# Fitting a minibinder to thioredoxin

The binder covers the surface around thioredoxin's redox active site: an exposed tryptophan, the cysteine and proline that follow it, and neighboring loops with backbone available for hydrogen bonding. It meets this patch with a helix and a β-sheet.

The target, thioredoxin: MSEDQQAYHVVCPHCQATNRVPAARLSAAPNCGKCSKPILTGTPHELNAQTVNKVIQKNDVLTIVDFWASWCQPCLMMAPEFKTAASQLPQVVFAKVQTDKYEQAAAPYNIRSLPTMVAFRNGKEVARQSGALPSNQIVQWVQSLKA

The starting binder: DDDRRFYRRILREIREFLRQEYRYDNFRIYNIRFFRRGDNYYVSFYARRLGSNDIYALVLRFRR

In silico complex, binder last:
């Protein structure tokens, strides 16, 4: 009963409108109520300096952010694994921040190593994981956070 | 001599980071590579957790 009545706020990656998505529809590829484009598509969203804080603060759905840099070889190795993990967990928001491009926007999150995945729920950091992982370990880590 | 001292310091920093991050530091550390980006110095490495097949690849910033 409470699961069917629970709704999550999800920021549209295209137009930044905040959407209310019922829990039962998170895996159903819902469309943004403002721009009609799909949200929660099972693909990582690229964030920039104007969007990263809003997504983190306004999403109350579980949101995994990959902090990476273009010169970071382990980051590049993980990119396809992160995409594969996202495709297996469409009810979770996967997003990326390129730290060498958006240094000031990444600074509040105190990234000491790359890549680092940081998990947010209800606008708050709930966990982080340093280092490149294969997709099955990313999925396992994310699933451990849903409880 | 200076290279040896530098290498030992970086290994200590890597092990300290791993201990803080994973609460464990019994890793085999390998493929250690150093590089610079602007005014920042980095070390790239692999860390395999001994007793498992878990391998972590990461880049850590350090001070010269």
């Amino acid at each position: 009963m409470s699961e069917d009545q629970q709704a999550y706020h999800v920021v549209c990656p295209h137009c930044q409108a905040t959407n209310r998505v019922p829990a039962a529809r998170l895996s159903a590829a819902p469309n943004c109520g403002k721009c009609s484009k799909p949200i929660l598509t099972g693909t990582p969203h690229e964030l920039n300096a104007q969007t990263v804080n809003k997504v983190i603060q306004k999403n109350d759905v579980l949101t995994i952010v990959d902090f990476w840099a273009s010169w970071c070889q382990p980051c590049l190795m993980m990119a396809p694994e992160f995409k594969t993990a996202a495709s297996q967990l469409p009810q979770v928001v996967f997003a990326k921040v390129q730290t060498d491009k958006y240094e000031q926007a990444a600074a509040p999150y105190n990234i000491r190593s790359l890549p680092t995945m940081v998990a947010f729920r209800n606008g708050k950091e709930v966990a982080r994981q340093s280092g490149a992982l294969p997709s099955n370990q990313i999925v396992q880590w994310v699933q451990s956070l849903k409880a | 001599d200076d290279d040896r001292r530098f290498y030992r310091r970086i290994l200590r920093e890597i092990r300290e980071f791993l201990r803080q991050e994973y609460r464990y530091d019994n890793f085999r550390i390998y493929n250690i590579r150093f590089f610079r980006r602007g005014d920042n110095y980095y070390v790239s490495f692999y860390a395999r957790r001994l007793g498992s097949n878990d391998i972590y690849a990461l880049v850590l910033r350090f001070r010269r």

Every structure and verdict here is a computer's forecast, with no bench measurement behind it. Each candidate is built from the current lead and compared with it. The binder has 64 residues, so any higher residue number belongs to the target.

## The sheet and its contacts with W71 and P74

The binder's Y42, on strand 3, rests against the target's W71. Does predicted binding rise after changing Y to P at position 42?

Prediction: No, it falls sharply. The binder no longer has a reliable placement on the target. Proline removes both the aromatic ring and a backbone NH, so it probably damages the contact and the strand together.

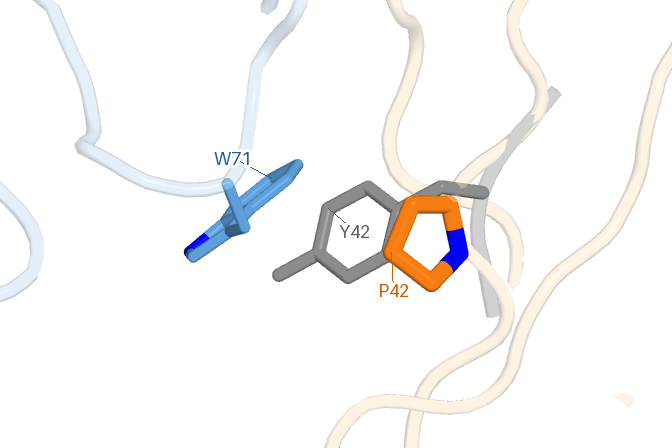
Y to P at position 42 beside W71, with the old side chain gray, the new one orange and target residues blue. In every panel, a dashed line is a polar contact in that particular model; the description keeps to bonds found in a majority of the models.

On strand 4, the binder's A57 touches the target's P74 and shares a backbone hydrogen bond with A132. Can A to P at position 57 be regarded as beneficial for modelled engagement?

Prediction: Yes, it is beneficial, and this becomes the current lead. P57 keeps the hydrogen bond, which needs only its carbonyl, and nestles against P74 and A132. The binder's Y22 gains a hydrogen bond to Q129, and L58 settles against G131. The ring likely adds nonpolar surface while fixing the backbone in a suitable shape.

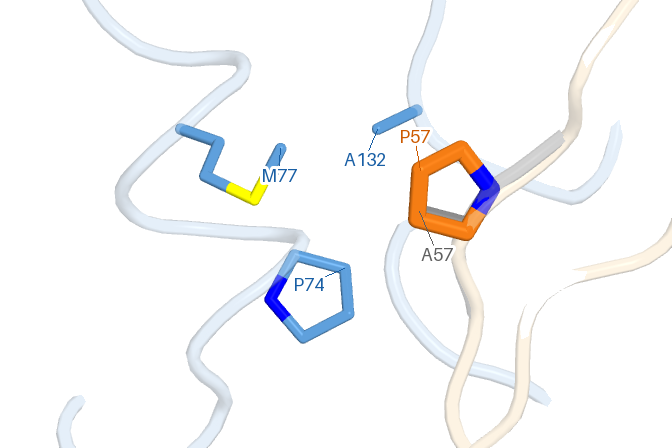
A to P at position 57, with the target's P74, M77 and A132.

The binder's F35 lies against W71, L58 meets G131, and L60 grazes R112 and S113. What happens to predicted binding with F to K at position 35, L to Y at position 58 and L to Y at position 60?

Prediction: It weakens drastically, leaving no dependable model of the complex. A charge beside the tryptophan could be responsible, as could bulky rings crowding strand 4, but the effects cannot be separated.

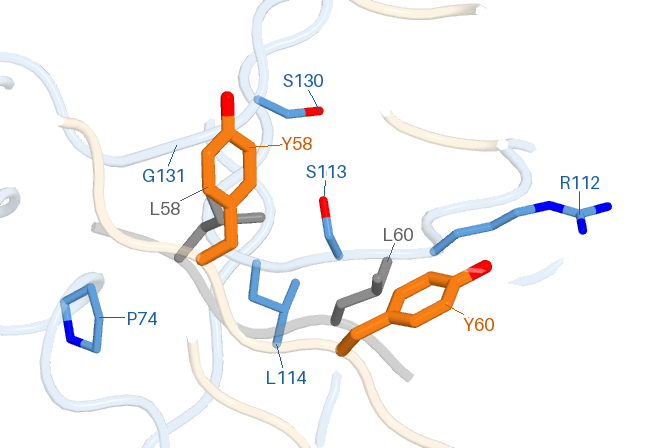
L to Y at positions 58 and 60, with the target's P74, R112, S113, L114, S130 and G131.

Back on strand 2, F35 sits against the target's W71. True or false: F to H at position 35 would boost predicted affinity?

Prediction: False; affinity goes down. H35 only skims W71, and the hydrogen bond from Y22 to Q129 disappears. Histidine's smaller, more polar ring seems a poor substitute for covering the tryptophan.

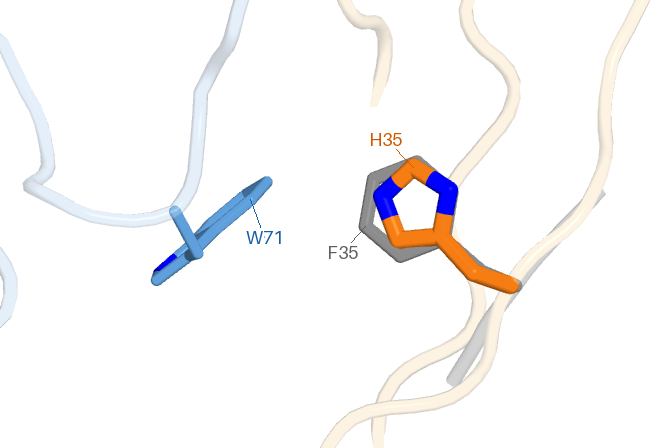
F to H at position 35, next to the target's W71.

## Strand 4 and the helix

The binder's Y56 leans on the target's L133, while L60 brushes R112 and S113. Does computed binding rise after Y to I at position 56 and L to I at position 60?

Prediction: Yes, it rises, and the current lead takes both mutations. I56 contacts G131 and I60 fits against S113, although the binder's R61 loses a backbone hydrogen bond to R112. Isoleucine branches close to the backbone and favors strands, which may help it fit here.

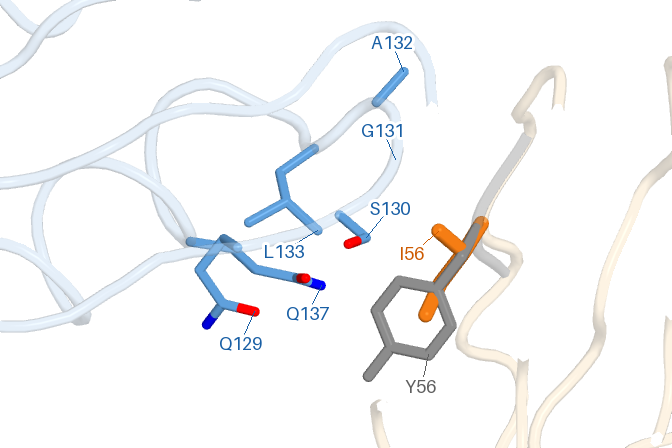
Y to I at position 56, with the target's Q129 through L133 and Q137.

The binder's Y22, on the helix, hydrogen-bonds to Q129 and the backbone of S130. R37 contacts W71, and L58 contacts G131. Are Y to F at position 22, R to E at position 37 and L to M at position 58 together beneficial for predicted engagement?

Prediction: Yes, and all three enter the current lead. F22 gives up the hydrogen bonds and rests against S130, while the binder's F17 loses contact with that serine. E37 and M58 keep their predecessors' partners. Flexible methionine may fit the glycine surface better, and glutamate may temper an arginine-rich binder, but no single mutation can claim the gain.

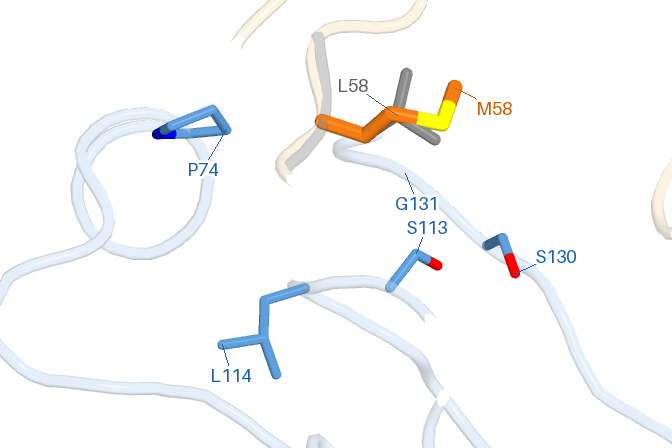
L to M at position 58, with the target's P74, S113, L114, S130 and G131.

The binder's S44, on strand 3, just reaches P74, and I55, in a loop, just reaches A132. What do S to Q at position 44 and I to V at position 55 do to modelled binding?

Prediction: Nothing notable, and the current lead stands. Q44 makes fuller contact with P74, while V55 stays marginal. A new contact does not necessarily bring a gain.

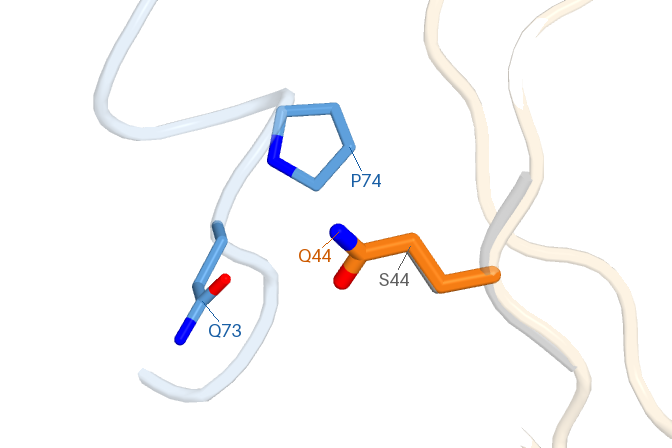
S to Q at position 44, near the target's Q73 and P74.

On the binder's helix, Q20 hydrogen-bonds to R112 and E21 to S130, while S44 grazes P74. True or false: Q to E at position 20, E to V at position 21 and S to Q at position 44 would boost computed affinity?

Prediction: False; affinity stays level, so none is kept. E20 forms a salt bridge with R112, and Q44 meets P74 and hydrogen-bonds to Q73. V21 loses the bond to S130. Gains and losses may cancel, or these polar contacts may be worth little in competition with water.

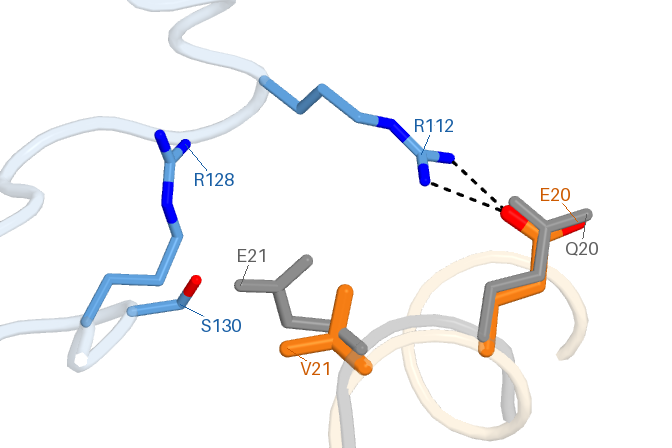
Q to E at position 20 and E to V at position 21, with the target's R112, R128 and S130.

## Strand 3 and the active-site loop

The binder's Y42 contacts W71, S44 skims P74, and S52 has no lasting target contact. Does predicted binding rise after Y to Q at position 42, S to Q at position 44 and S to T at position 52?

Prediction: No, it falls. Q42 still meets W71 and Q44 meets P74, while T52 stays clear. The binder's E37 slips off W71, hinting at a looser fit around the tryptophan.

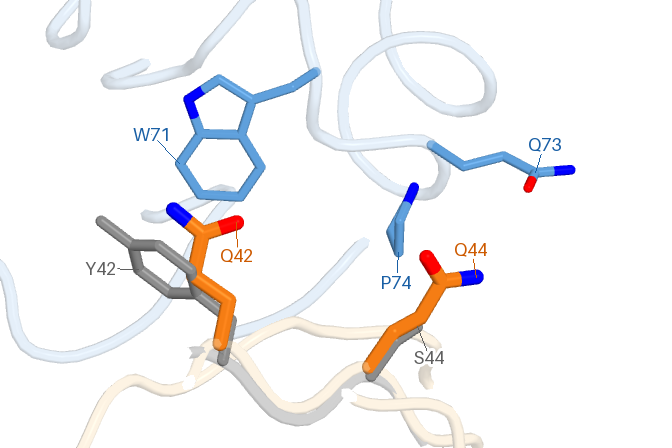
Y to Q at position 42 and S to Q at position 44, with the target's W71, Q73 and P74.

The current lead still has Y42 against W71. Can Y to Q at position 42, on its own, be regarded as beneficial for modelled engagement?

Prediction: No, it is severely detrimental. Q42 touches W71, but the binder's F35 and E37 both lose it. The tyrosine ring appears to organize this whole cluster in a way flexible glutamine cannot. The contacts do not clearly explain why the previous candidate suffers less.

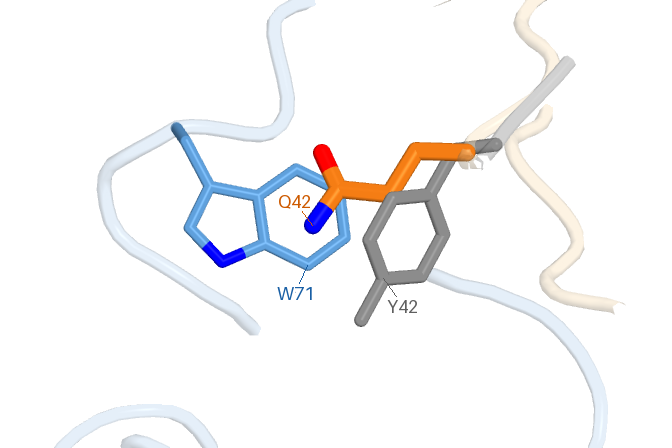
Y to Q at position 42, beside the target's W71.

The binder's Y42 lies against W71, S44 brushes P74, and I60 contacts S113. What do Y to Q at position 42, S to Q at position 44 and I to L at position 60 do to computed binding?

Prediction: They weaken it greatly. The new residues meet the same partners, but F35 comes away from W71. The missing tyrosine is the likeliest cause, since that mutation is so damaging alone.

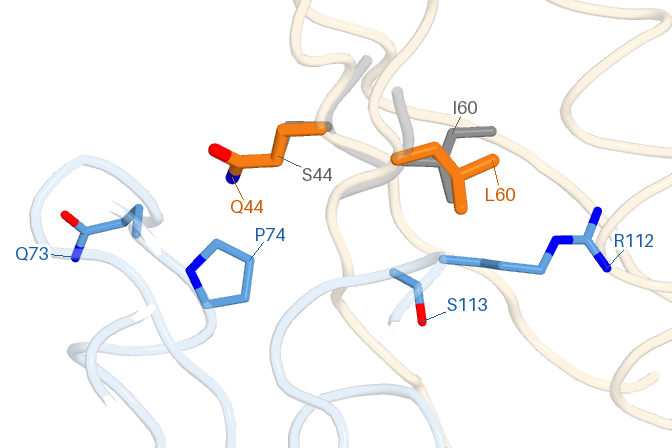
S to Q at position 44 and I to L at position 60, with the target's Q73, P74, R112 and S113.

## The edges of the interface and the G131 loop

The binder's I60 sits against the target's S113. True or false: I to L at position 60 alone would boost predicted affinity?

Prediction: False; affinity stays level, and isoleucine remains. L60 contacts R112 instead, and R61 regains its backbone hydrogen bond there, but the binder's R63 comes near that same positive residue. Either side chain seems acceptable, which suggests that position 56 supplies most of the earlier gain from the two isoleucines.

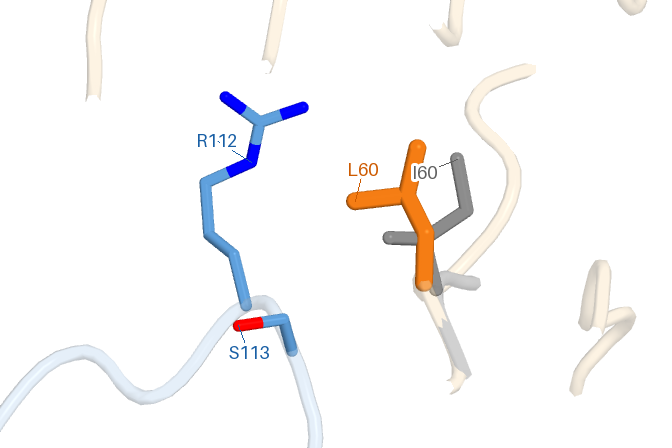
I to L at position 60, with the target's R112 and S113.

Y7, on the binder's helix, makes no consistent contact with thioredoxin. Does modelled binding rise after Y to R at position 7?

Prediction: No, it stays flat, and the mutation is dropped. R7 also stays clear of the target, which probably explains the indifference.

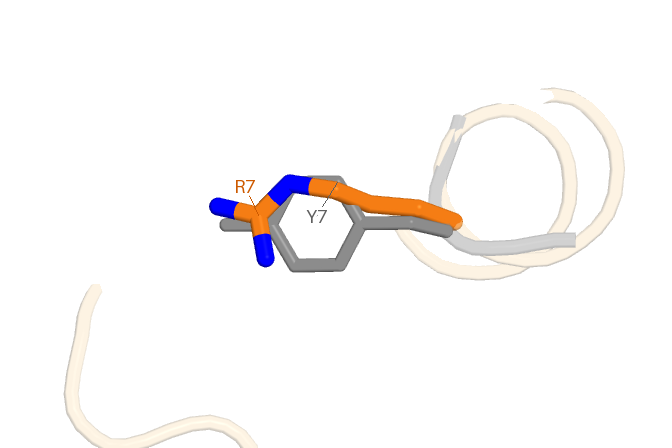
Y to R at position 7, with no target residue close enough to draw.

The binder's E37 contacts W71, S44 grazes P74, and M58 covers G131. Are E to R at position 37, S to A at position 44 and M to K at position 58 beneficial for predicted engagement?

Prediction: No, they are highly detrimental. R37 keeps W71, and A44 loses touch with the target. K58 hydrogen-bonds to S130, including its backbone, while F22 loses that serine. Lysine may put a charge where nonpolar packing fits better, though the other mutations could share the blame.

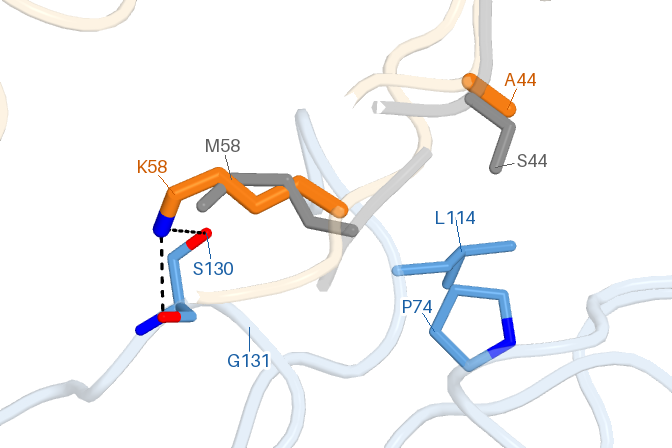
S to A at position 44 and M to K at position 58, with the target's P74, L114, S130 and G131.

The binder's S44 brushes P74, R48 has no regular target partner, and I60 meets S113. What do S to Q at position 44, R to H at position 48 and I to L at position 60 do to computed binding?

Prediction: Nothing notable; binding holds steady and the current lead stays. Q44 contacts P74 and hydrogen-bonds to Q73, H48 stays clear, and L60 only skims R112 and S113. The binder's F17 gains S130 as V59 loses W71, perhaps an even trade.

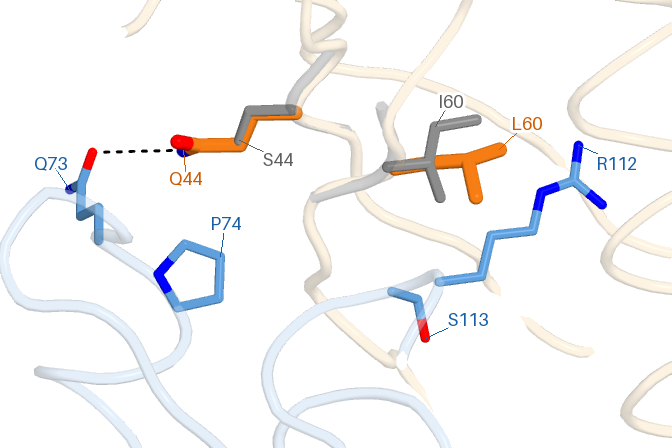
S to Q at position 44 and I to L at position 60, with the target's Q73, P74, R112 and S113.

The binder's E21 hydrogen-bonds to S130, Y42 rests against W71, and I56 meets G131. True or false: E to Q at position 21, Y to F at position 42 and I to K at position 56 would boost predicted affinity?

Prediction: False; affinity goes down. Q21 and F42 keep their partners, while K56 leaves G131 to contact L133 and hydrogen-bond to Q129. The binder's R63 also approaches the like-charged R112. Losing isoleucine's fit is a plausible cause, but so is losing the tyrosine hydroxyl.

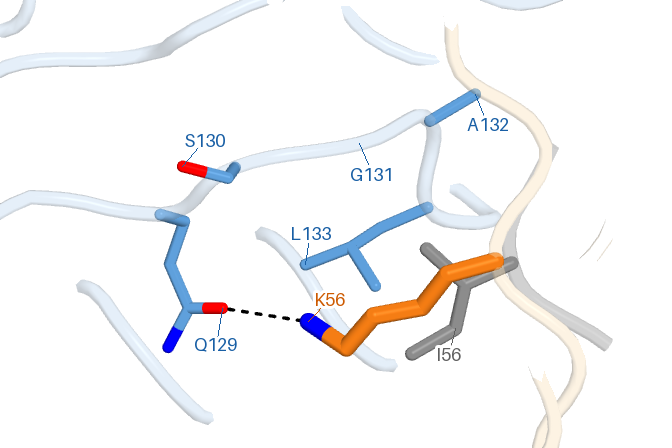
I to K at position 56, with the target's Q129 through L133.

## What thioredoxin wants from a binder

The best design overall carries F22, E37, I56, P57, M58 and I60. It has a confidently modelled interface and far better predicted binding than the start.

Its sequence: DDDRRFYRRILREIREFLRQEFRYDNFRIYNIRFFREGDNYYVSFYARRLGSNDIIPMVIRFRR

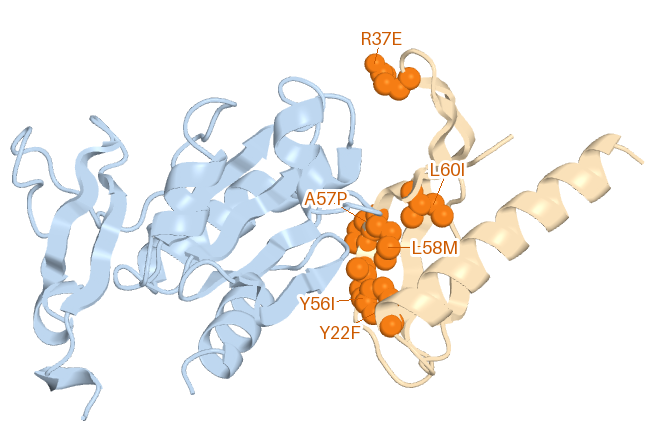
The final complex, with the target pale blue, the binder pale orange and side chains that differ from the start as orange spheres.

The predictions favor aromatic cover for the target's W71, supplied by the binder's F35 and Y42, with E37 alongside. Histidine at position 35 and glutamine or proline at position 42 are best avoided.

They also favor a nonpolar strand 4 anchored through its backbone, with P57 hydrogen-bonded to the target's A132 and V59 to L114. Both binder residues also contact P74. Proline suits position 57 despite faring badly at position 42. I56 and M58 cover the target's G131, and either isoleucine or leucine serves at position 60. Lysine at position 56 or 58, and tyrosine at positions 58 and 60, are suspect, though tested only in combinations.

At the rim, the binder's F17 and Q20 meet the target's R112, E21 and F22 meet S130, and D54 hydrogen-bonds to Q137. Candidates adding polar contacts at positions 20 and 44 bring no predicted gain, so the priority is close nonpolar packing around W71, P74 and G131.